# Side-chain swaps in a minibinder against a histidine triad protein

The target was the histidine triad nucleotide-binding protein from Candidatus Terrybacteria.

Target sequence: MACLFCRIARKETDTEIIAEVSEAVAFRDIQPKAPIHILIVPRRHLSSLADTTARDRELLGTLLDFSREVAASLGLQDRGYKVAINVGRGGGQVIEHLHLHLLGGWQQGPGTLDV

Starting minibinder: GLERLLDEAERAAAEFGMDPEDARRAARRYAEEARSARTPEELARLRLARDIFEGMRRGFERQGEPDSPEGRYARVILAVIDQ

Co-folded model of the target and the binder:
Amino acid sequence: MACLFCRIARKETDTEIIAEVSEAVAFRDIQPKAPIHILIVPRRHLSSLADTTARDRELLGTLLDFSREVAASLGLQDRGYKVAINVGRGGGQVIEHLHLHLLGGWQQGPGTLDV
Amino acid sequence: GLERLLDEAERAAAEFGMDPEDARRAARRYAEEARSARTPEELARLRLARDIFEGMRRGFERQGEPDSPEGRYARVILAVIDQ
């Protein structure tokens, strides 16, 4: 069975892709935990950060750089934003496809936000 | 004019919880960048921003919520960039 995030990255769902690079897509979280909550998702299926190896270093760098560019384009660079990765059930990961949470836009900041 | 668009960005942002002063500053920066972008890198950054806000606008429209605060904010930023 194809995972949801793979299907989104292939544009096989109604989810609007708001930005993309050759290796990754960005789209809004449907249950946002911040005024702006974007998911950054590699097109290649990796179950979690824990399943990556040194061979994935360039991809991981691309995901972080892409997150920075999306955040800047959304106007978050001055006040700042949070990039978070949930790893495994114990880290709160629900969908078993590597994804970064880009969170920002708070008037007073996140405090002790759990994503 | 520009000031009216900045006021609208501020109001829409406040409705979905974004800091209104940050939203106004960002909108003003887009207006400045749209007037002054000349290098390939500057133009590419402006195109990326435009594409992102267009994607947000389309996403809310597709969900049947084109006039949500976030959708209105996206439309205002697009108007600022396209002026």

All structures and changes in binding described here were computed, not measured.

## F16→L and A49→S

In the binder, F16 of helix 1 packed against target P35, and A49 of helix 3 against target S73. Swapping them for leucine and serine sharply lowered predicted affinity, and the starting sequence remained the working design. The variant could not be placed reliably on the target. Losing the aromatic ring or adding a polar hydroxyl may have disturbed the packing.

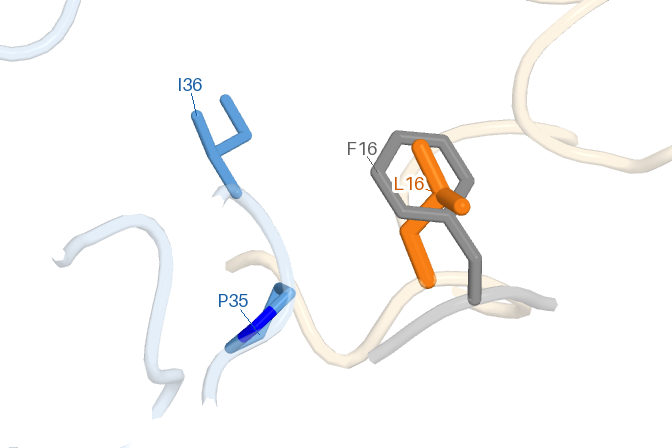
F16→L near target P35 and I36, overlaid on the earlier pose, with the old side chain gray, the new one orange and target residues blue. Dashes in these pictures mark polar contacts in a single prediction; the text follows the consensus of the predictions, so the two can differ.

## D19→P

Binder loop residue D19 formed a salt bridge with target R79, lay against Q107 and hydrogen-bonded to G105, backbone to backbone. Proline here was predicted to weaken binding greatly, and no dependable pose emerged. It has neither a charge nor a backbone NH, and its ring restricts loop geometry, so it probably undermined both polar links.

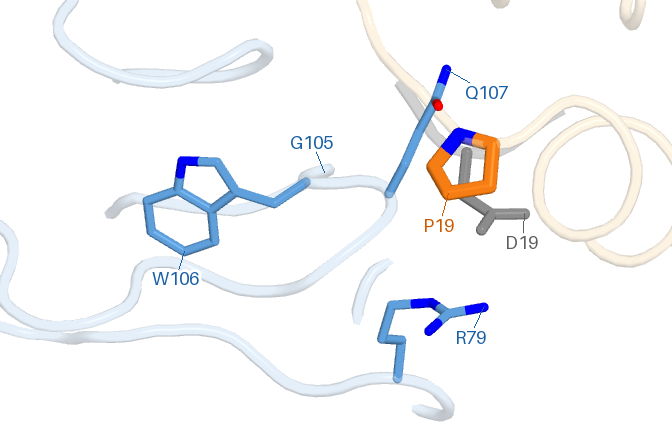
D19→P, overlaid on the earlier pose, with target R79, G105, W106 and Q107.

## I52→L and R58→F

On binder helix 3, I52 nestled among target I18, A19, V70 and L74, while R58 paired with target E16. The variant carrying leucine and phenylalanine ranked far lower, and its placement was uncertain. Phenylalanine cannot form a salt bridge, and leucine branches differently from isoleucine; either swap could have been responsible.

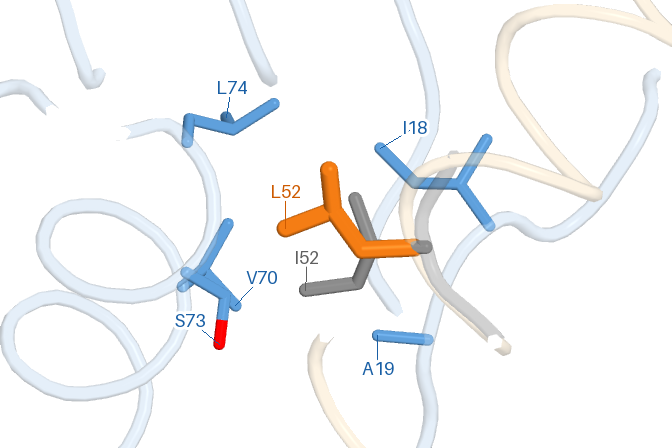
I52→L, overlaid on the earlier pose, with target I18, A19, V70, S73 and L74.

## D51→Q

D51, on binder helix 3, only grazed target I18. With glutamine there, predicted affinity rose, and the variant became the working design. The new side chain also just brushed I18, so contacts did not explain the gain. A neutral, polar residue may sit more comfortably near the acidic target E20.

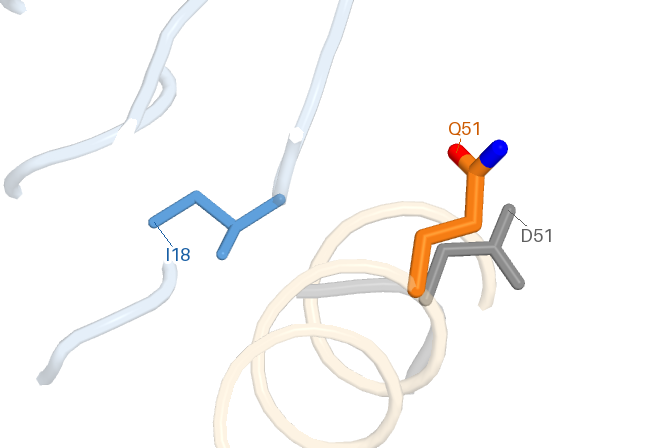
D51→Q beside target I18.

## G55→Y and M56→I

In helix 3, binder G55 lay at the fringe of target E16, I17 and I18, and M56 lightly touched target I18, R28 and L74. Tyrosine and isoleucine made a much poorer predicted binder, with no trustworthy pose. There may have been no room for a ring in place of glycine, although the branched isoleucine could also have fitted badly.

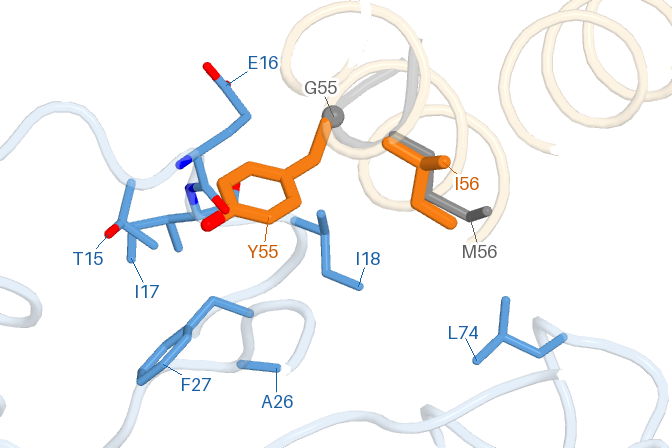
G55→Y and M56→I, overlaid on the earlier pose, with target T15, E16, I17, I18, A26, F27 and L74.

## R29→H and Q51→E

R29, on binder helix 2, made a salt bridge with target D78, while Q51 skimmed target I18. Swapping in histidine and glutamate caused a steep fall in predicted affinity and left the binding mode unresolved. Histidine, shorter and mostly neutral, probably could not keep the bridge, and glutamate restored a negative charge at position 51.

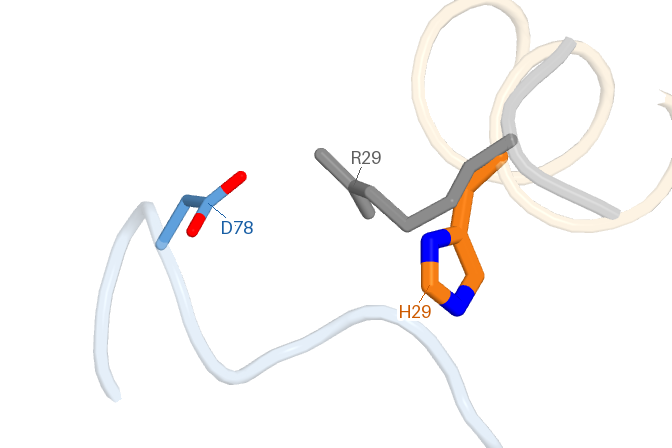
R29→H, overlaid on the earlier pose, with target D78.

## A26→H

The small A26 of binder helix 2 scarcely reached target G75. Histidine was predicted to strengthen binding and was carried forward. It packed against target L74 and G75 and hydrogen-bonded to the backbone of S73 and G75. These residues lie where a target helix ends, and a polar ring probably suited the exposed backbone while filling space that alanine had left empty.

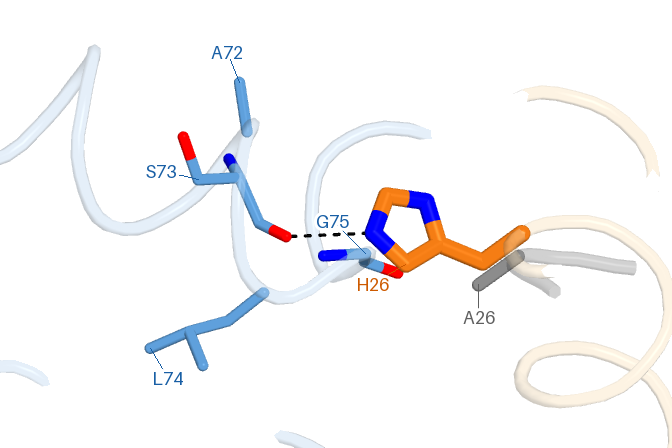
A26→H with target A72, S73, L74 and G75.

## F16→M and M56→W

Binder F16 rested on target P35, and M56 made glancing contact with target I18, R28 and L74. With methionine at 16 and tryptophan at 56, the variant ranked far below the working design.

The tryptophan packed against target R28, I36 and L74, and binder M18 settled against target P35, I36 and G105. However, M16 hardly reached P35, binder D19 lost its backbone bond to target G105, and binder R25 lost a salt bridge to target D78. The added packing apparently did not compensate for these losses.

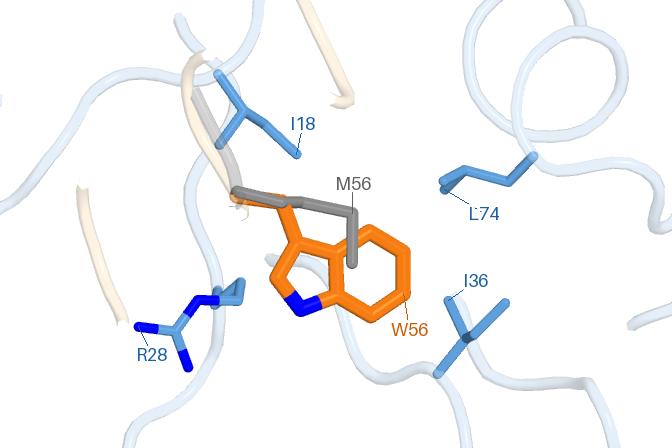
M56→W with target I18, R28, I36 and L74.

## Y30→L and F60→Y

Y30, on binder helix 2, hydrogen-bonded to the backbone of target S73, and F60, on helix 3, packed against target R28. Leucine and tyrosine together gave a better predicted binder, which became the working design.

L30 had no persistent target contact, whereas Y60 kept the packing on R28 and added a hydrogen bond to it. Binder M18 also gained packing on target G105. The tyrosine hydroxyl is a plausible source of the gain, but neither swap was tested alone.

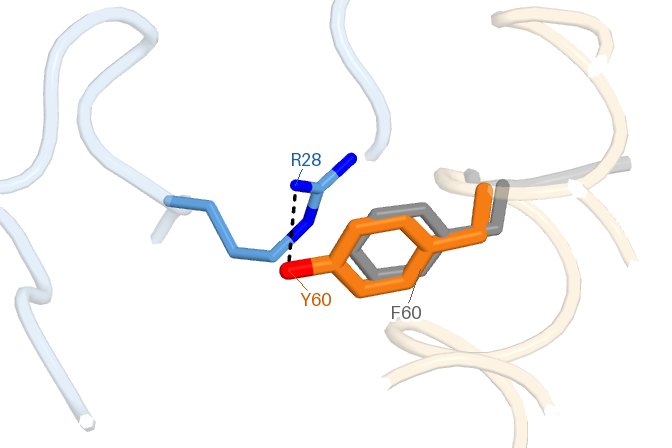
F60→Y beside target R28.

## F16→Y

Binder F16, still packed on target P35, was swapped for tyrosine. Predicted affinity fell. The ring stayed on P35, and binder P20 gained contact with target Q107, so the contacts offered no clear explanation. The hydroxyl may have been costly to accommodate in a nonpolar spot.

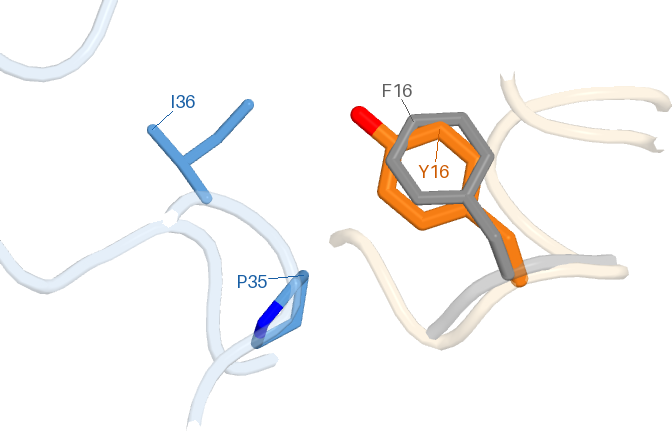
F16→Y with target P35 and I36.

## Q51→L

Binder Q51 now lay loosely against target I18, A19 and E20. The leucine variant ranked lower, retaining only a faint contact with I18. Leucine apparently gave up a polar group at the interface edge without finding useful packing.

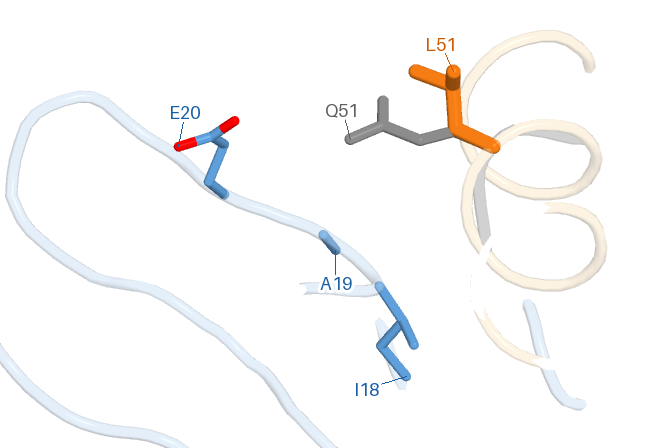
Q51→L with target I18, A19 and E20.

## F16→L

The binder's F16 ring, lying on target P35, was swapped for leucine, this time alone. The swap was predicted to weaken binding severely. L16 made only marginal contact with P35, although binder M18 gained packing on target P35 and I36. Taken with the methionine and tyrosine variants, this suggested that the proline favors a flat, wholly nonpolar ring.

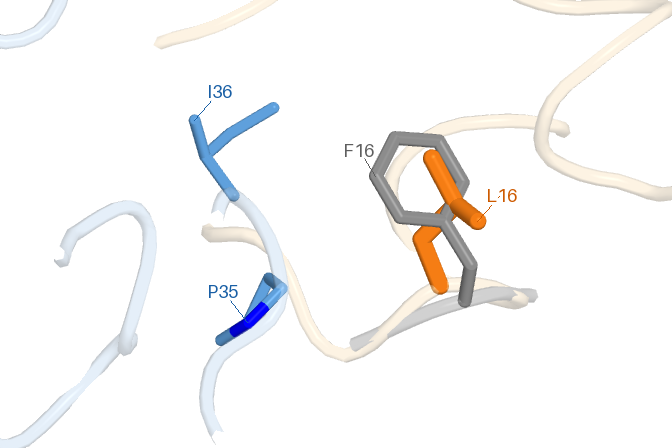
F16→L with target P35 and I36.

## R62→K

R62, on binder helix 3, packed against target D14, hydrogen-bonded to its backbone and formed a salt bridge with E16. Lysine left predicted affinity essentially unchanged, and the working design kept arginine. K62 lost the packing but preserved both polar interactions, suggesting that a long, positive side chain was sufficient.

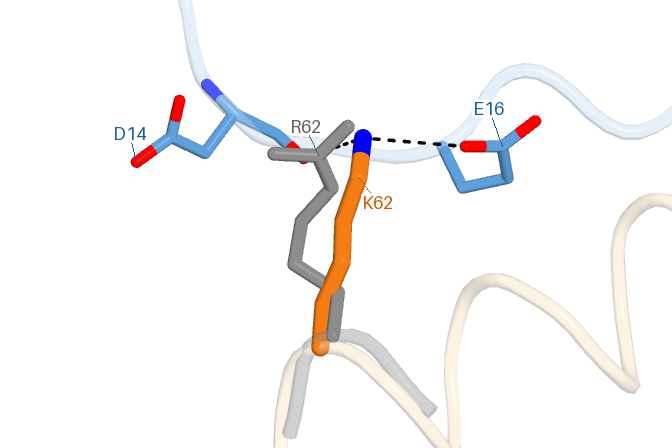
R62→K with target D14 and E16.

## F53→W and Y60→D

In binder helix 3, F53 packed on target L74, and Y60 both packed on and hydrogen-bonded to target R28. Introducing tryptophan and aspartate produced a far poorer predicted binder.

W53 stayed on L74 and bonded to the backbone of target S73, D60 formed a salt bridge with R28, and binder M56 gained a backbone hydrogen bond to R28. Against this, the ring at 60 was gone, binder Q63 lost its bond to R28, and binder L48 no longer packed on target E69. The new polar links may not have made up for the lost packing, or tryptophan's bulk may have shifted the helix.

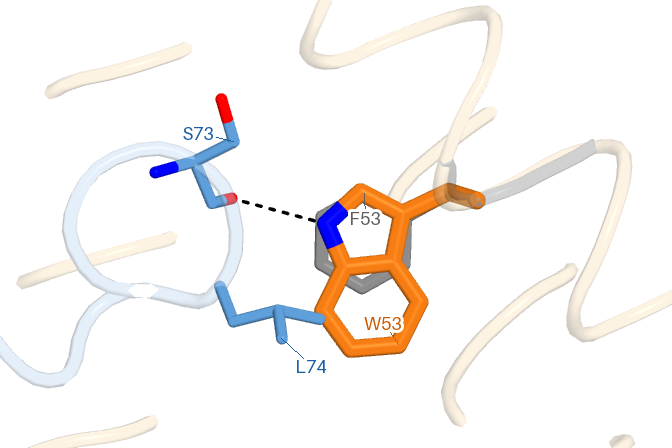
F53→W with target S73 and L74.

## G17→S and R25→W

Binder loop residue G17 brushed target P35, G105, W106 and Q107, while R25 of helix 2 made only slight contact with target D78. Serine and tryptophan lowered predicted affinity. S17 remained peripheral, W25 packed on D78, and binder M18 gained contact with target P35. The loop may have needed glycine's flexibility, or the acidic D78 may have favored a positive neighbor.

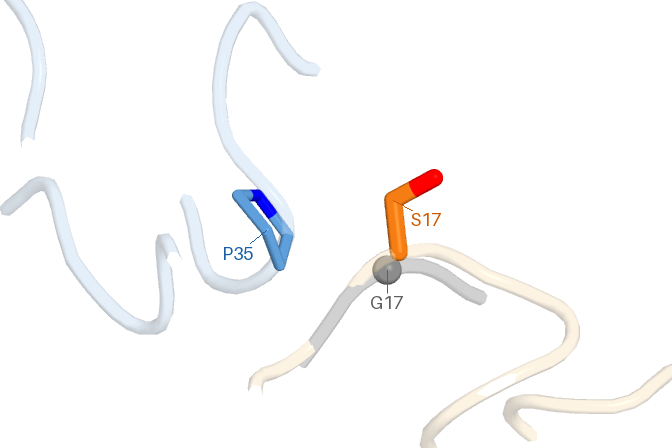
G17→S beside target P35.

## F53→I and R58→Y

Binder F53 sat against target L74, and R58 packed and formed a salt bridge with target E16. The variant with isoleucine and tyrosine ranked much lower.

I53 had only a tenuous hold on target S73 and L74. Y58 packed on E16 without pairing with its charge, and binder R62 lost its bridge to E16 too. These losses probably outweighed new packing by binder P20 on target Q107 and binder I52 on target S73.

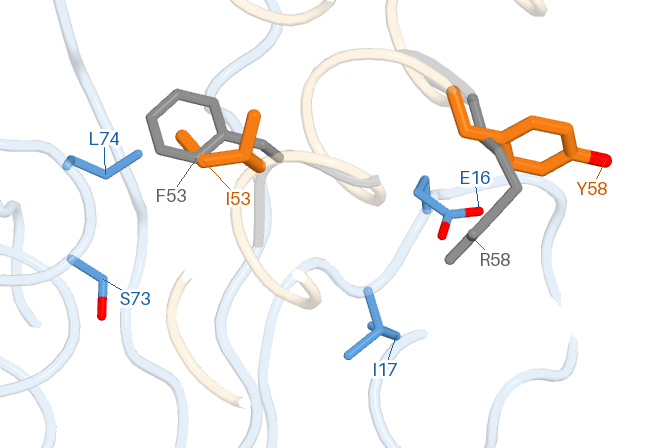
R58→Y and F53→I with target E16, I17, S73 and L74.

## M18→S

M18, in the binder loop, packed against target G105. On swapping it for serine, predicted affinity dropped sharply. S18 hydrogen-bonded to the G105 backbone, but the packing disappeared, as did the salt bridge from binder D22 to target R79. Methionine's nonpolar bulk probably helped seat the loop and the start of helix 2.

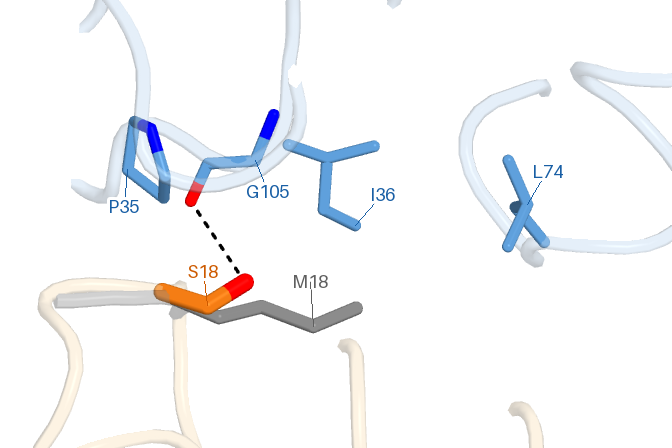
M18→S with target P35, I36, L74 and G105.

## The final design

The best design carried A26→H, Y30→L, D51→Q and F60→Y. It was a far better predicted binder than the starting sequence, and its interface was modelled with confidence.

Final sequence: GLERLLDEAERAAAEFGMDPEDARRHARRLAEEARSARTPEELARLRLARQIFEGMRRGYERQGEPDSPEGRYARVILAVIDQ

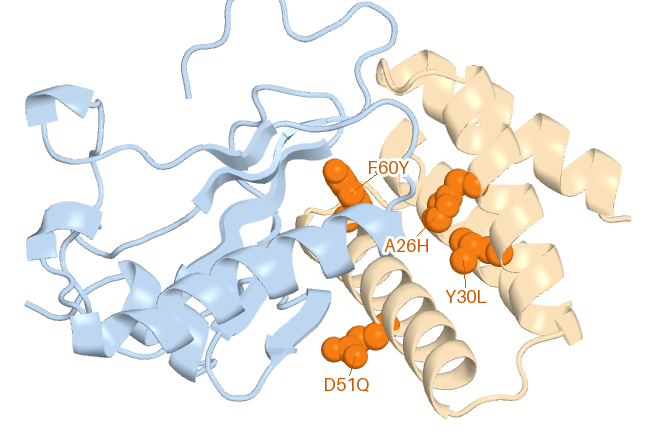
The final complex, with the target pale blue, the binder pale orange and side chains that differ from the start as orange spheres.

## What the target wants from a binder

The predictions favored nonpolar packing supported by complementary charges. Binder F16 covered target P35, M18 lay on G105, I52 met I18, A19, V70 and L74, and F53 rested on L74. Single swaps supported phenylalanine at 16 and methionine at 18; evidence for 52 and 53 came from contacts and paired swaps.

The charge pattern placed acidic binder D19 and D22 against target R79, binder R29 against target D78, and binder R58 and R62 against target E16, with lysine serving about equally at 62. Polar rings suited the remaining sites: binder H26 at the backbone of target S73 and G75, and probably Y60, alongside Q63, at target R28. At binder position 51, neutral glutamine was preferred to aspartate or leucine.

The predictions argued against proline at binder position 19, serine at 18, and leucine or tyrosine at 16. Less certainly, they disfavored replacing the arginines at 29 and 58, the glycines at 17 and 55, or M56. Added contacts did not by themselves raise predicted affinity, particularly when existing packing or salt bridges were lost.